Minibinder substitutions against a Rhizopogon GOLD domain-containing protein

The starting design was a 94-residue minibinder that lay against its target, a GOLD domain-containing protein from Rhizopogon, with a set of strands and one helix. Every structure and every binding outcome described here came from computation rather than experiment.

Target sequence, possibly one domain of the protein: MTPLLQLLESQPYPDQNMLPATDIYNLANAARPSQYVSCMGFKIVGKDFTFEPVDEWRVEFHEGSIVTFELNRRRQSSGLYVSFKDGSLIVSEDAFAFSIKEDSPAGTYVIGIPNTEDVWATLSWDNNTPVIVQSHPDPHGPHPTTQLWLFEKVCRC

Starting design: GYEYEIEDAQVNLVGNTLILPFYVRVTTPDGEEKRLAAKLYANVDADGDVDDIEVAVNSDSPEFKAAAEAFIDERRDEYIADSRRLAKKYRAAQ

Predicted starting complex, target first:
């Protein structure tokens, strides 16, 4: 048994079918799990962590399955958020209230524009590819993994 | 010698891909220490079997990155077996 499995077996099972707690996370795309939601200037991109450190996000959950993402810098509130303007995800001082829902498989999440079928996605594994907003191709079918996100808790140690 | 400690592991099973984010604390023979973000990826077949793993390590230090990668590579077959065990466990829980 490896040290990794020993550590995992010493921990409680992750609870399924629950939203993550308000905390600091790295946000990975399920289709390209080495790529994380990060800033490049005022753009929101997928940045490959194998080349450089990726951004951390203070993720705050609000009533009605609403979520905000504040850039976490130097262990402090930055006042900079993921926002949505003119059809694109951007960095802004004005937070945008995104929708969030756990999807299938358990532990993956869809992040979207409230009251629309439009959701976050990445379509390329190139470093610094934009995180885009696109319509769900089949509103009654499963989301493709390019539209699924993983919340990976940042260790505070 | 080099010393290693695995910390703060998580398990995600996304479709047929097992994804294990974790940290590895690496201490050099000289006593220098770094804590590196890492991920293990495994494809899981229909029977819940795992043939191989991939490990990605985030570090701006080639020395520490290579050390962490070597630590995992020396134990590759054990990590494959443990990934298989985790994949079957998490598939059964869904």
């Amino acid at each position: 048994m490896t040290p990794l499995l020993q550590l995992l077996e010493s921990q409680p099972y992750p609870d399924q079918n629950m939203l993550p707690a308000t905390d600091i996370y790295n946000l990975a795309n399920a289709a390209r799990p080495s790529q994380y939601v990060s800033c490049m200037g005022f753009k929101i991109v997928g940045k490959d962590f194998t080349f450089e450190p990726v951004d951390e996000w203070r993720v705050e959950f609000h009533e009605g399955s609403i979520v905000t993402f504040e850039l976490n810098r130097r262990r402090q509130s930055s006042g900079l958020y993921v926002s949505f303007k003119d059809g694109s995800l951007i960095v802004s001082e004005d937070a945008f209230a995104f929708s969030i829902k756990e999807d299938s498989p358990a532990g993956t999440y869809v992040i979207g524009i409230p009251n629309t079928e439009d959701v976050w996605a990445t379509l390329s594994w190139d470093n610094n590819t934009p995180v885009i907003v696109q319509s769900h191709p089949d509103p009654h079918g499963p989301h493709p993994t390019t539209q699924l996100w993983l919340f990976e808790k940042v260790c505070r140690c | 010698g080099y010393e290693y400690e695995i910390e703060d592991a998580q398990v995600n099973l996304v479709g047929n891909t097992l994804i294990l984010p974790f940290y590895v604390r690496v201490t050099t023979p000289d006593g220098e220490e770094k804590r590196l973000a890492a991920k293990l990826y495994a494809n899981v077949d229909a029977d819940g079997d795992v043939d191989d793993i991939e490990v990605a390590v985030n570090s701006d230090s080639p020395e520490f990155k290579a050390a962490a990668e070597a630590f995992i590579d020396e134990r590759r077959d054990e990590y494959i077996a443990d990934s298989r065990r985790l994949a079957k466990k998490y598939r059964a829980a869904q």

The binder's helix residues Y79, D82, R85 and L86 covered the target's N-terminal segment, including L4, L5 and L8, and R85 formed a salt bridge with target E9. The binder's strands reached a second patch around target P33, Y36, F49, L150 and E152, where binder K39 paired with E152. A script chose the substitutions, all in the binder, and each variant was built on and compared with the incumbent, the best design at that point.

A38T was predicted to be neutral and was not kept. The alanine, in the binder's fourth strand, had only grazed target F49. The threonine variant could not be placed reliably on the target, so its contacts offered no explanation.

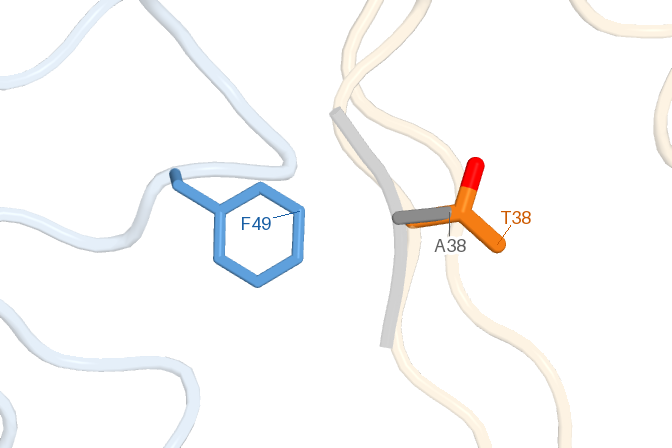
A38T beside target F49, with the old side chain in gray, the new one in orange and target residues in blue. Only one of the repeated predictions is pictured each time, with dashes for its possible hydrogen bonds; some don't hold up in repeat predictions, and the text doesn't count them.

Y41F, in the same strand, was also predicted to be neutral, leaving the starting design as incumbent. Tyrosine had rested against target P33, and phenylalanine met both P33 and S34. The ring appeared to supply the contact in this design, with little need for the hydroxyl.

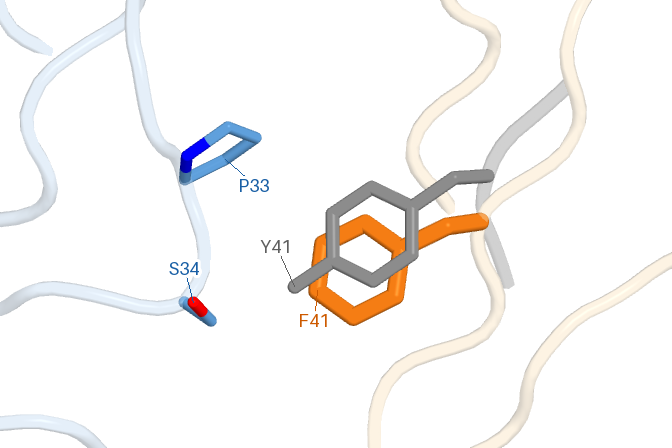
Y41F with target P33 and S34.

For F22Y, in the third strand, the prediction was beneficial, and the variant became the incumbent. Either ring lay against target L4. The new interaction arose elsewhere, as a hydrogen bond from binder Q10 to the backbone of target F151, so any contribution from the added hydroxyl may have been indirect.

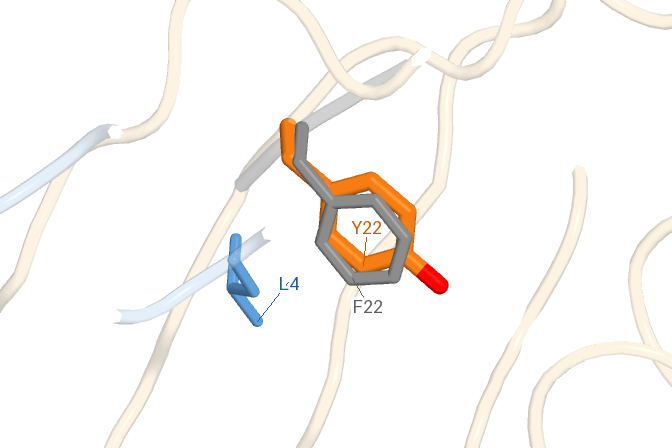
F22Y with target L4.

V14P and N58M together were predicted to be strongly deleterious and were discarded. V14, in a loop, had brushed target A30, P105, T108 and T145. N58, in the fifth strand, had touched target F49 and hydrogen bonded to the backbone of F49 and E52. The variant had no dependable binding mode. Methionine cannot reproduce those hydrogen bonds and proline restricts a loop, but the effects of the two could not be separated.

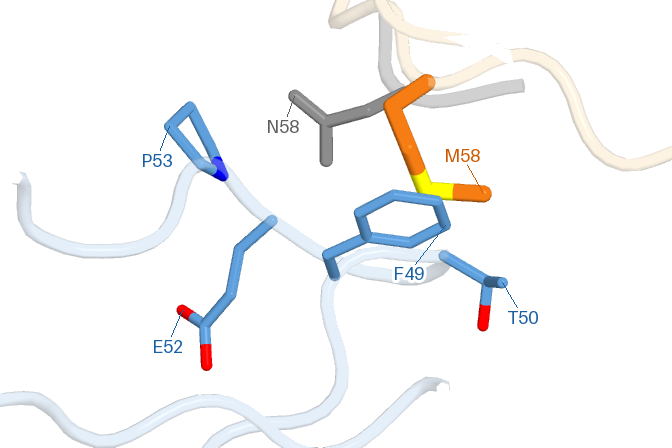
N58M with target F49, T50, E52 and P53, the variant overlaid on the earlier design's pose.

The pair T17W and D82N was predicted to be beneficial and gave a new incumbent. T17, in the third strand, had made no lasting contact, whereas tryptophan lay against target P33 and L150 and hydrogen bonded to the backbone of A30. An indole suits such a site, offering a broad nonpolar face and an NH donor. In the helix, D82 had touched target M1, T2 and L5 and hydrogen bonded to T2, but the asparagine held none of these steadily.

The binder also settled into a different position. Its V14, N16 and I19 gained contacts with target L150, P105 and E152, respectively, while its D8 left target C155, its A9 left target L8, and the Q10 hydrogen bond disappeared. The contacts suggested a role for tryptophan, though this variant alone could not assign the credit.

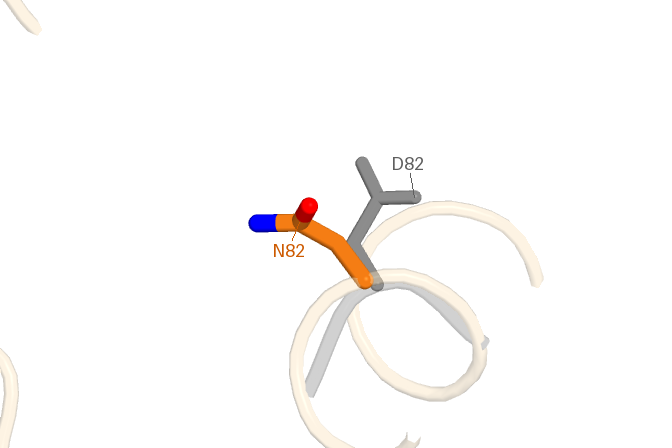
D82N, with the old binder overlaid on the new pose and no target residue near enough to draw.

Combining N16W with Q94V was predicted to be strongly deleterious, and neither was retained. N16 had sat in a loop against target P105, while the C-terminal Q94 had no consistent partner. No reliable complex emerged. Tryptophan may have been too bulky for the loop site, but it was not tested alone.

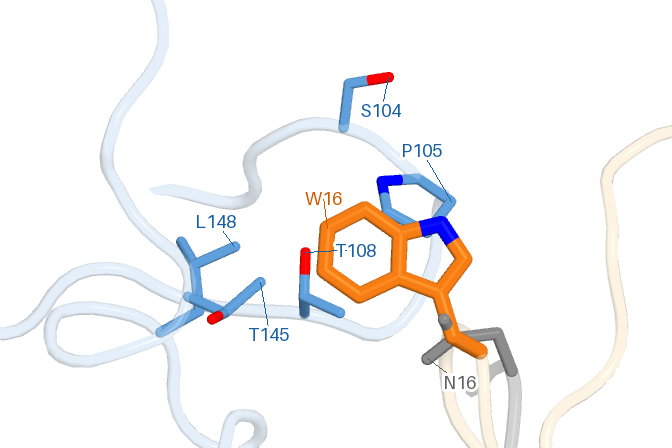
N16W with target S104, P105, T108, T145 and L148.

A56D was rejected after a strongly deleterious prediction. The alanine, in the fifth strand, had rested against target F49, and with aspartate the binder's placement became uncertain. A likely reason was the cost of stripping water from a carboxylate next to a nonpolar ring.

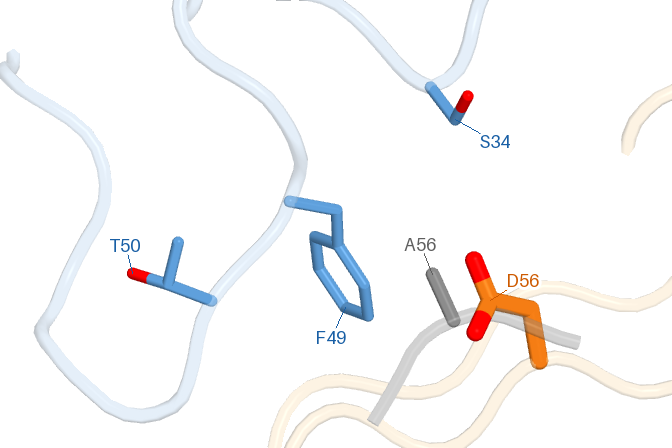
A56D with target S34, F49 and T50.

The reversion W17T was predicted to be strongly deleterious, so tryptophan stayed. Threonine could not be expected to span target P33 and L150 while reaching the backbone of A30, and the variant lacked a well-defined pose. Because N82 was still present, this comparison isolated W17 as important to the incumbent.

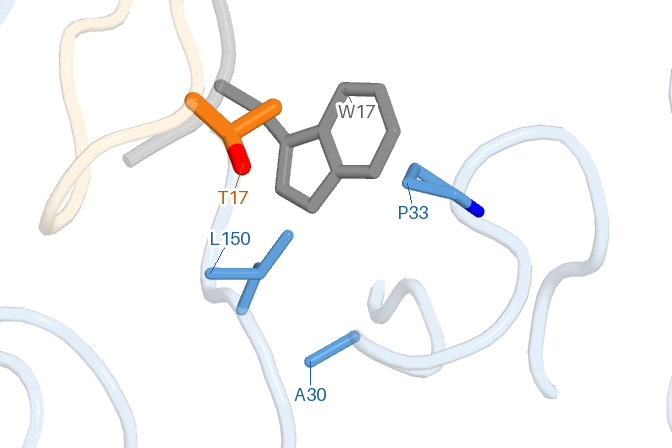
W17T with target A30, P33 and L150.

Y41Q was likewise predicted to be strongly deleterious and was dropped. In the incumbent, Y41 covered target P33 and S34 and hydrogen bonded to target Y36. Glutamine left no trustworthy model of the complex. Since phenylalanine had been tolerated, although in the starting design, the aromatic ring seemed to matter more than the ability to hydrogen bond.

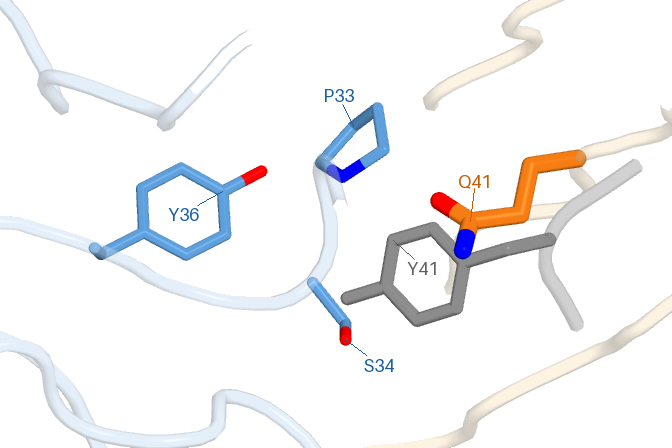
Y41Q with target P33, S34 and Y36.

A variant carrying V11Y, K39R and Y41H was predicted to be strongly deleterious and went no further. V11, in the second strand, had no regular contact in the incumbent. K39, in the fourth, hydrogen bonded to target N26 and Y36, lay against F49 and formed the salt bridge with E152. Arginine kept the charge in a bulkier group, and histidine put a smaller, more polar ring over target P33. With no dependable pose and three changes, none could be singled out.

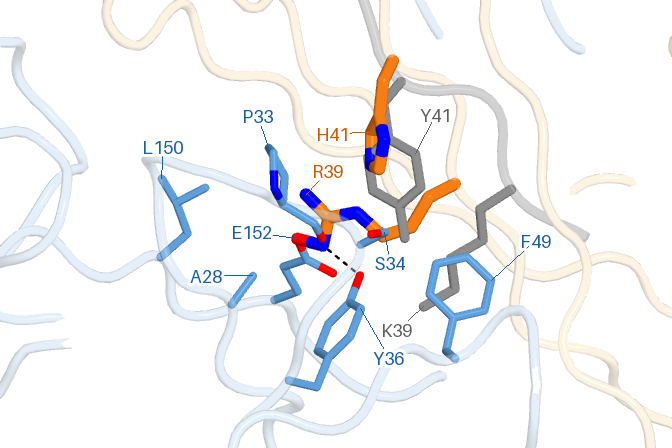
K39R and Y41H with nearby target residues, including P33, Y36, F49 and E152.

On its own, K39L drew a strongly deleterious prediction, and lysine was kept. The variant could not be positioned with confidence. Leucine might have preserved nonpolar contact with target F49, but it could neither pair with E152 nor donate hydrogen bonds to N26 and Y36. The site therefore appeared to depend on lysine's charged tip.

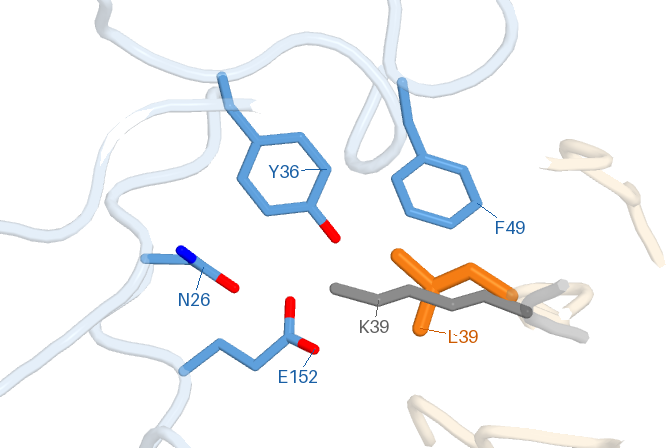
K39L with target N26, Y36, F49 and E152, the variant overlaid on the earlier design's pose.

I19F was predicted to be strongly deleterious as well, and was set aside. The isoleucine, in the third strand, had lain against target E152, and phenylalanine gave no settled binding mode. The larger ring may have crowded that glutamate, which was also the partner of binder K39.

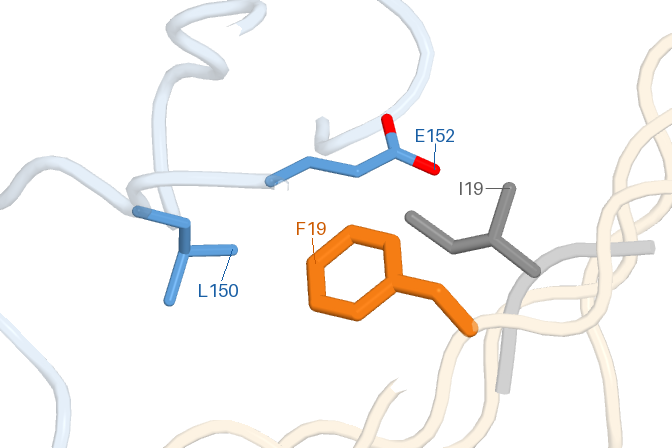
I19F with target L150 and E152.

For A38V the prediction was deleterious, and the incumbent stood. Valine skimmed target F49 just as alanine had, while the binder as a whole moved. The extra bulk gained no evident contact, but the contacts did not explain the decline, and the similarly shaped threonine had been neutral in the starting design.

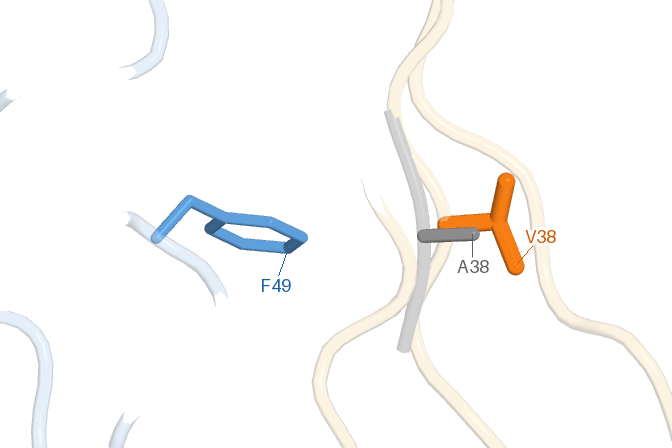
A38V with target F49.

A38L with V44E was predicted to be strongly deleterious and was not adopted. Leucine also made only glancing contact with target F49, loop position 44 had no stable target partner as either valine or glutamate, and the binder again shifted. Enlarging residue 38 had yet to help, although the new charge at 44 could have contributed to this loss.

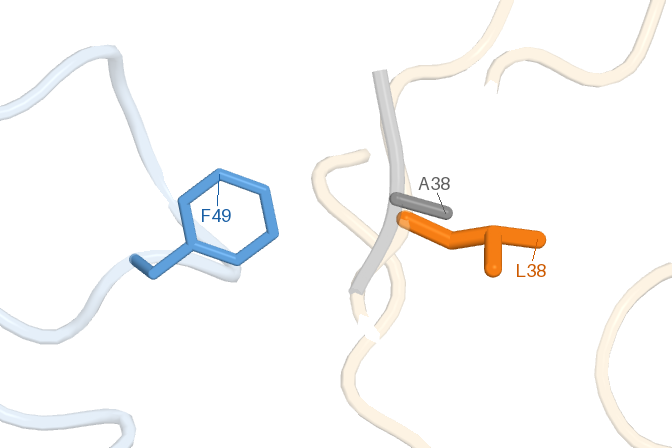
A38L with target F49.

W17I was predicted to be strongly deleterious, leaving the incumbent unchanged. The contacts of tryptophan with target A30, P33 and L150 gave way to an uncertain pose. Isoleucine is nonpolar but has neither the broad ring nor the NH donor, so, taken with the threonine result, it suggested that a hydrophobic side chain alone was insufficient.

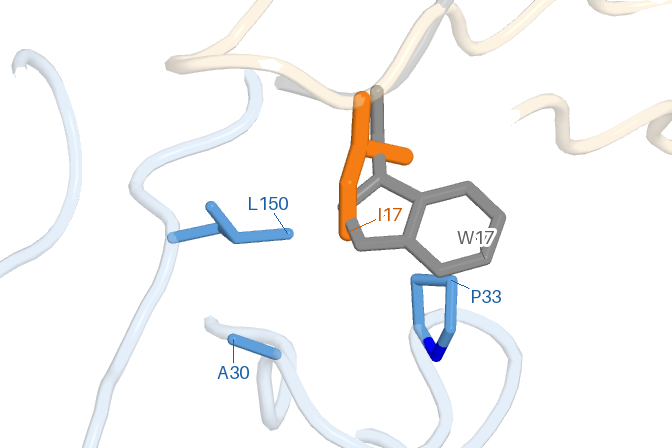
W17I with target A30, P33 and L150, the variant overlaid on the earlier design's pose.

P21S was predicted to be beneficial and was carried forward. In the incumbent this third-strand proline had no persistent target contact, and serine only brushed target E152. Elsewhere, binder A9 regained target L8 and binder Q10 hydrogen bonded to the backbone of target K153 and C155, while K39 lost its hydrogen bond to target Y36. Replacing proline restores a backbone NH and may have let the strands sit more favorably.

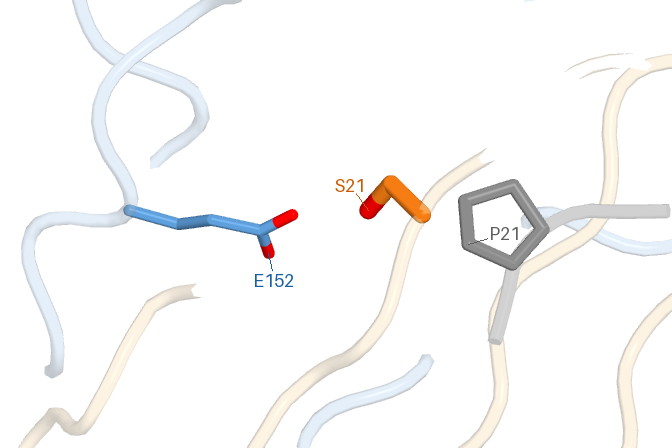
P21S with target E152.

Together, V14S and Y41Q were predicted to be strongly deleterious and were rejected. V14 had been touching target L150, and Y41 still met target P33, S34 and Y36. The variant had no reliable placement. Y41Q had already been strongly deleterious alone in the prediction, so little could be inferred about serine at 14.

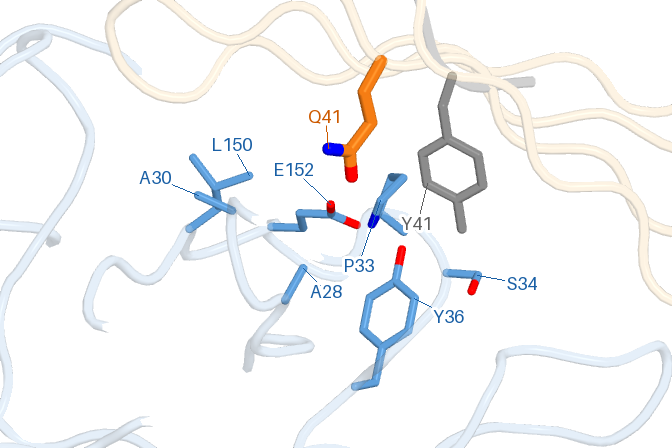
Y41Q with surrounding target residues, including P33, S34 and Y36.

The combination of V14P, Y22F and N58M was predicted to be beneficial and replaced the incumbent. Proline kept the contact with target L150, and the restored phenylalanine kept that with target L4. Methionine gave up asparagine's two hydrogen bonds to the target backbone but lay across target F49, T50, E52 and P53, as a long, flexible, nonpolar side chain can. Binder Q10 lost its bond to target K153, and binder A37 lost contact with target F49.

No single substitution could be credited. V14P and N58M had been predicted to be strongly deleterious when the binder had T17, P21, Y22 and D82, so their effect apparently depended on the rest of the design.

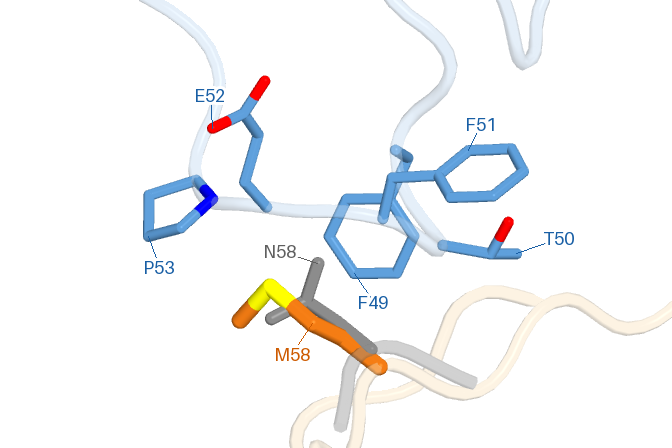
N58M with target F49, T50, F51, E52 and P53.

That variant was the best overall. It carried V14P, T17W, P21S, N58M and D82N, had a confidently modelled interface, and was predicted to be far better than the start.

Final design: GYEYEIEDAQVNLPGNWLILSFYVRVTTPDGEEKRLAAKLYANVDADGDVDDIEVAVMSDSPEFKAAAEAFIDERRDEYIANSRRLAKKYRAAQ

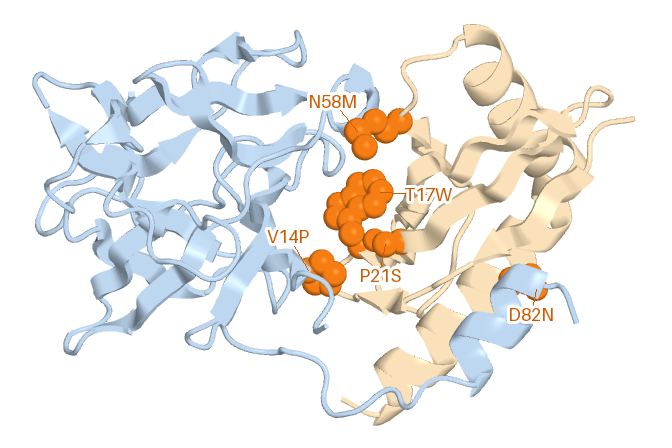
The final complex, with the target in pale blue, the binder in pale orange and side chains that differ from the start as orange spheres.

The predictions favored a binder anchored around target P33, Y36, L150 and E152. That meant tryptophan at binder position 17 to cover P33 and L150 and bond to the A30 backbone, an aromatic ring at 41 over P33 and S34, and lysine at 39 to pair with E152. Alanine at 56 suited target F49, while methionine at 58 and proline at 14 were favored only in combination and in the later background. Serine was preferred to proline at 21. At the target's N-terminal helix, the final model placed binder I6, A9, L20, F22, Y79 and L86 against the leucines and R85 against E9, though most of these positions were never varied.

The changes to avoid, by the same predictions, were threonine or isoleucine at 17, glutamine at 41, leucine at 39, phenylalanine at 19, a negative charge at 56 and larger nonpolar side chains at 38.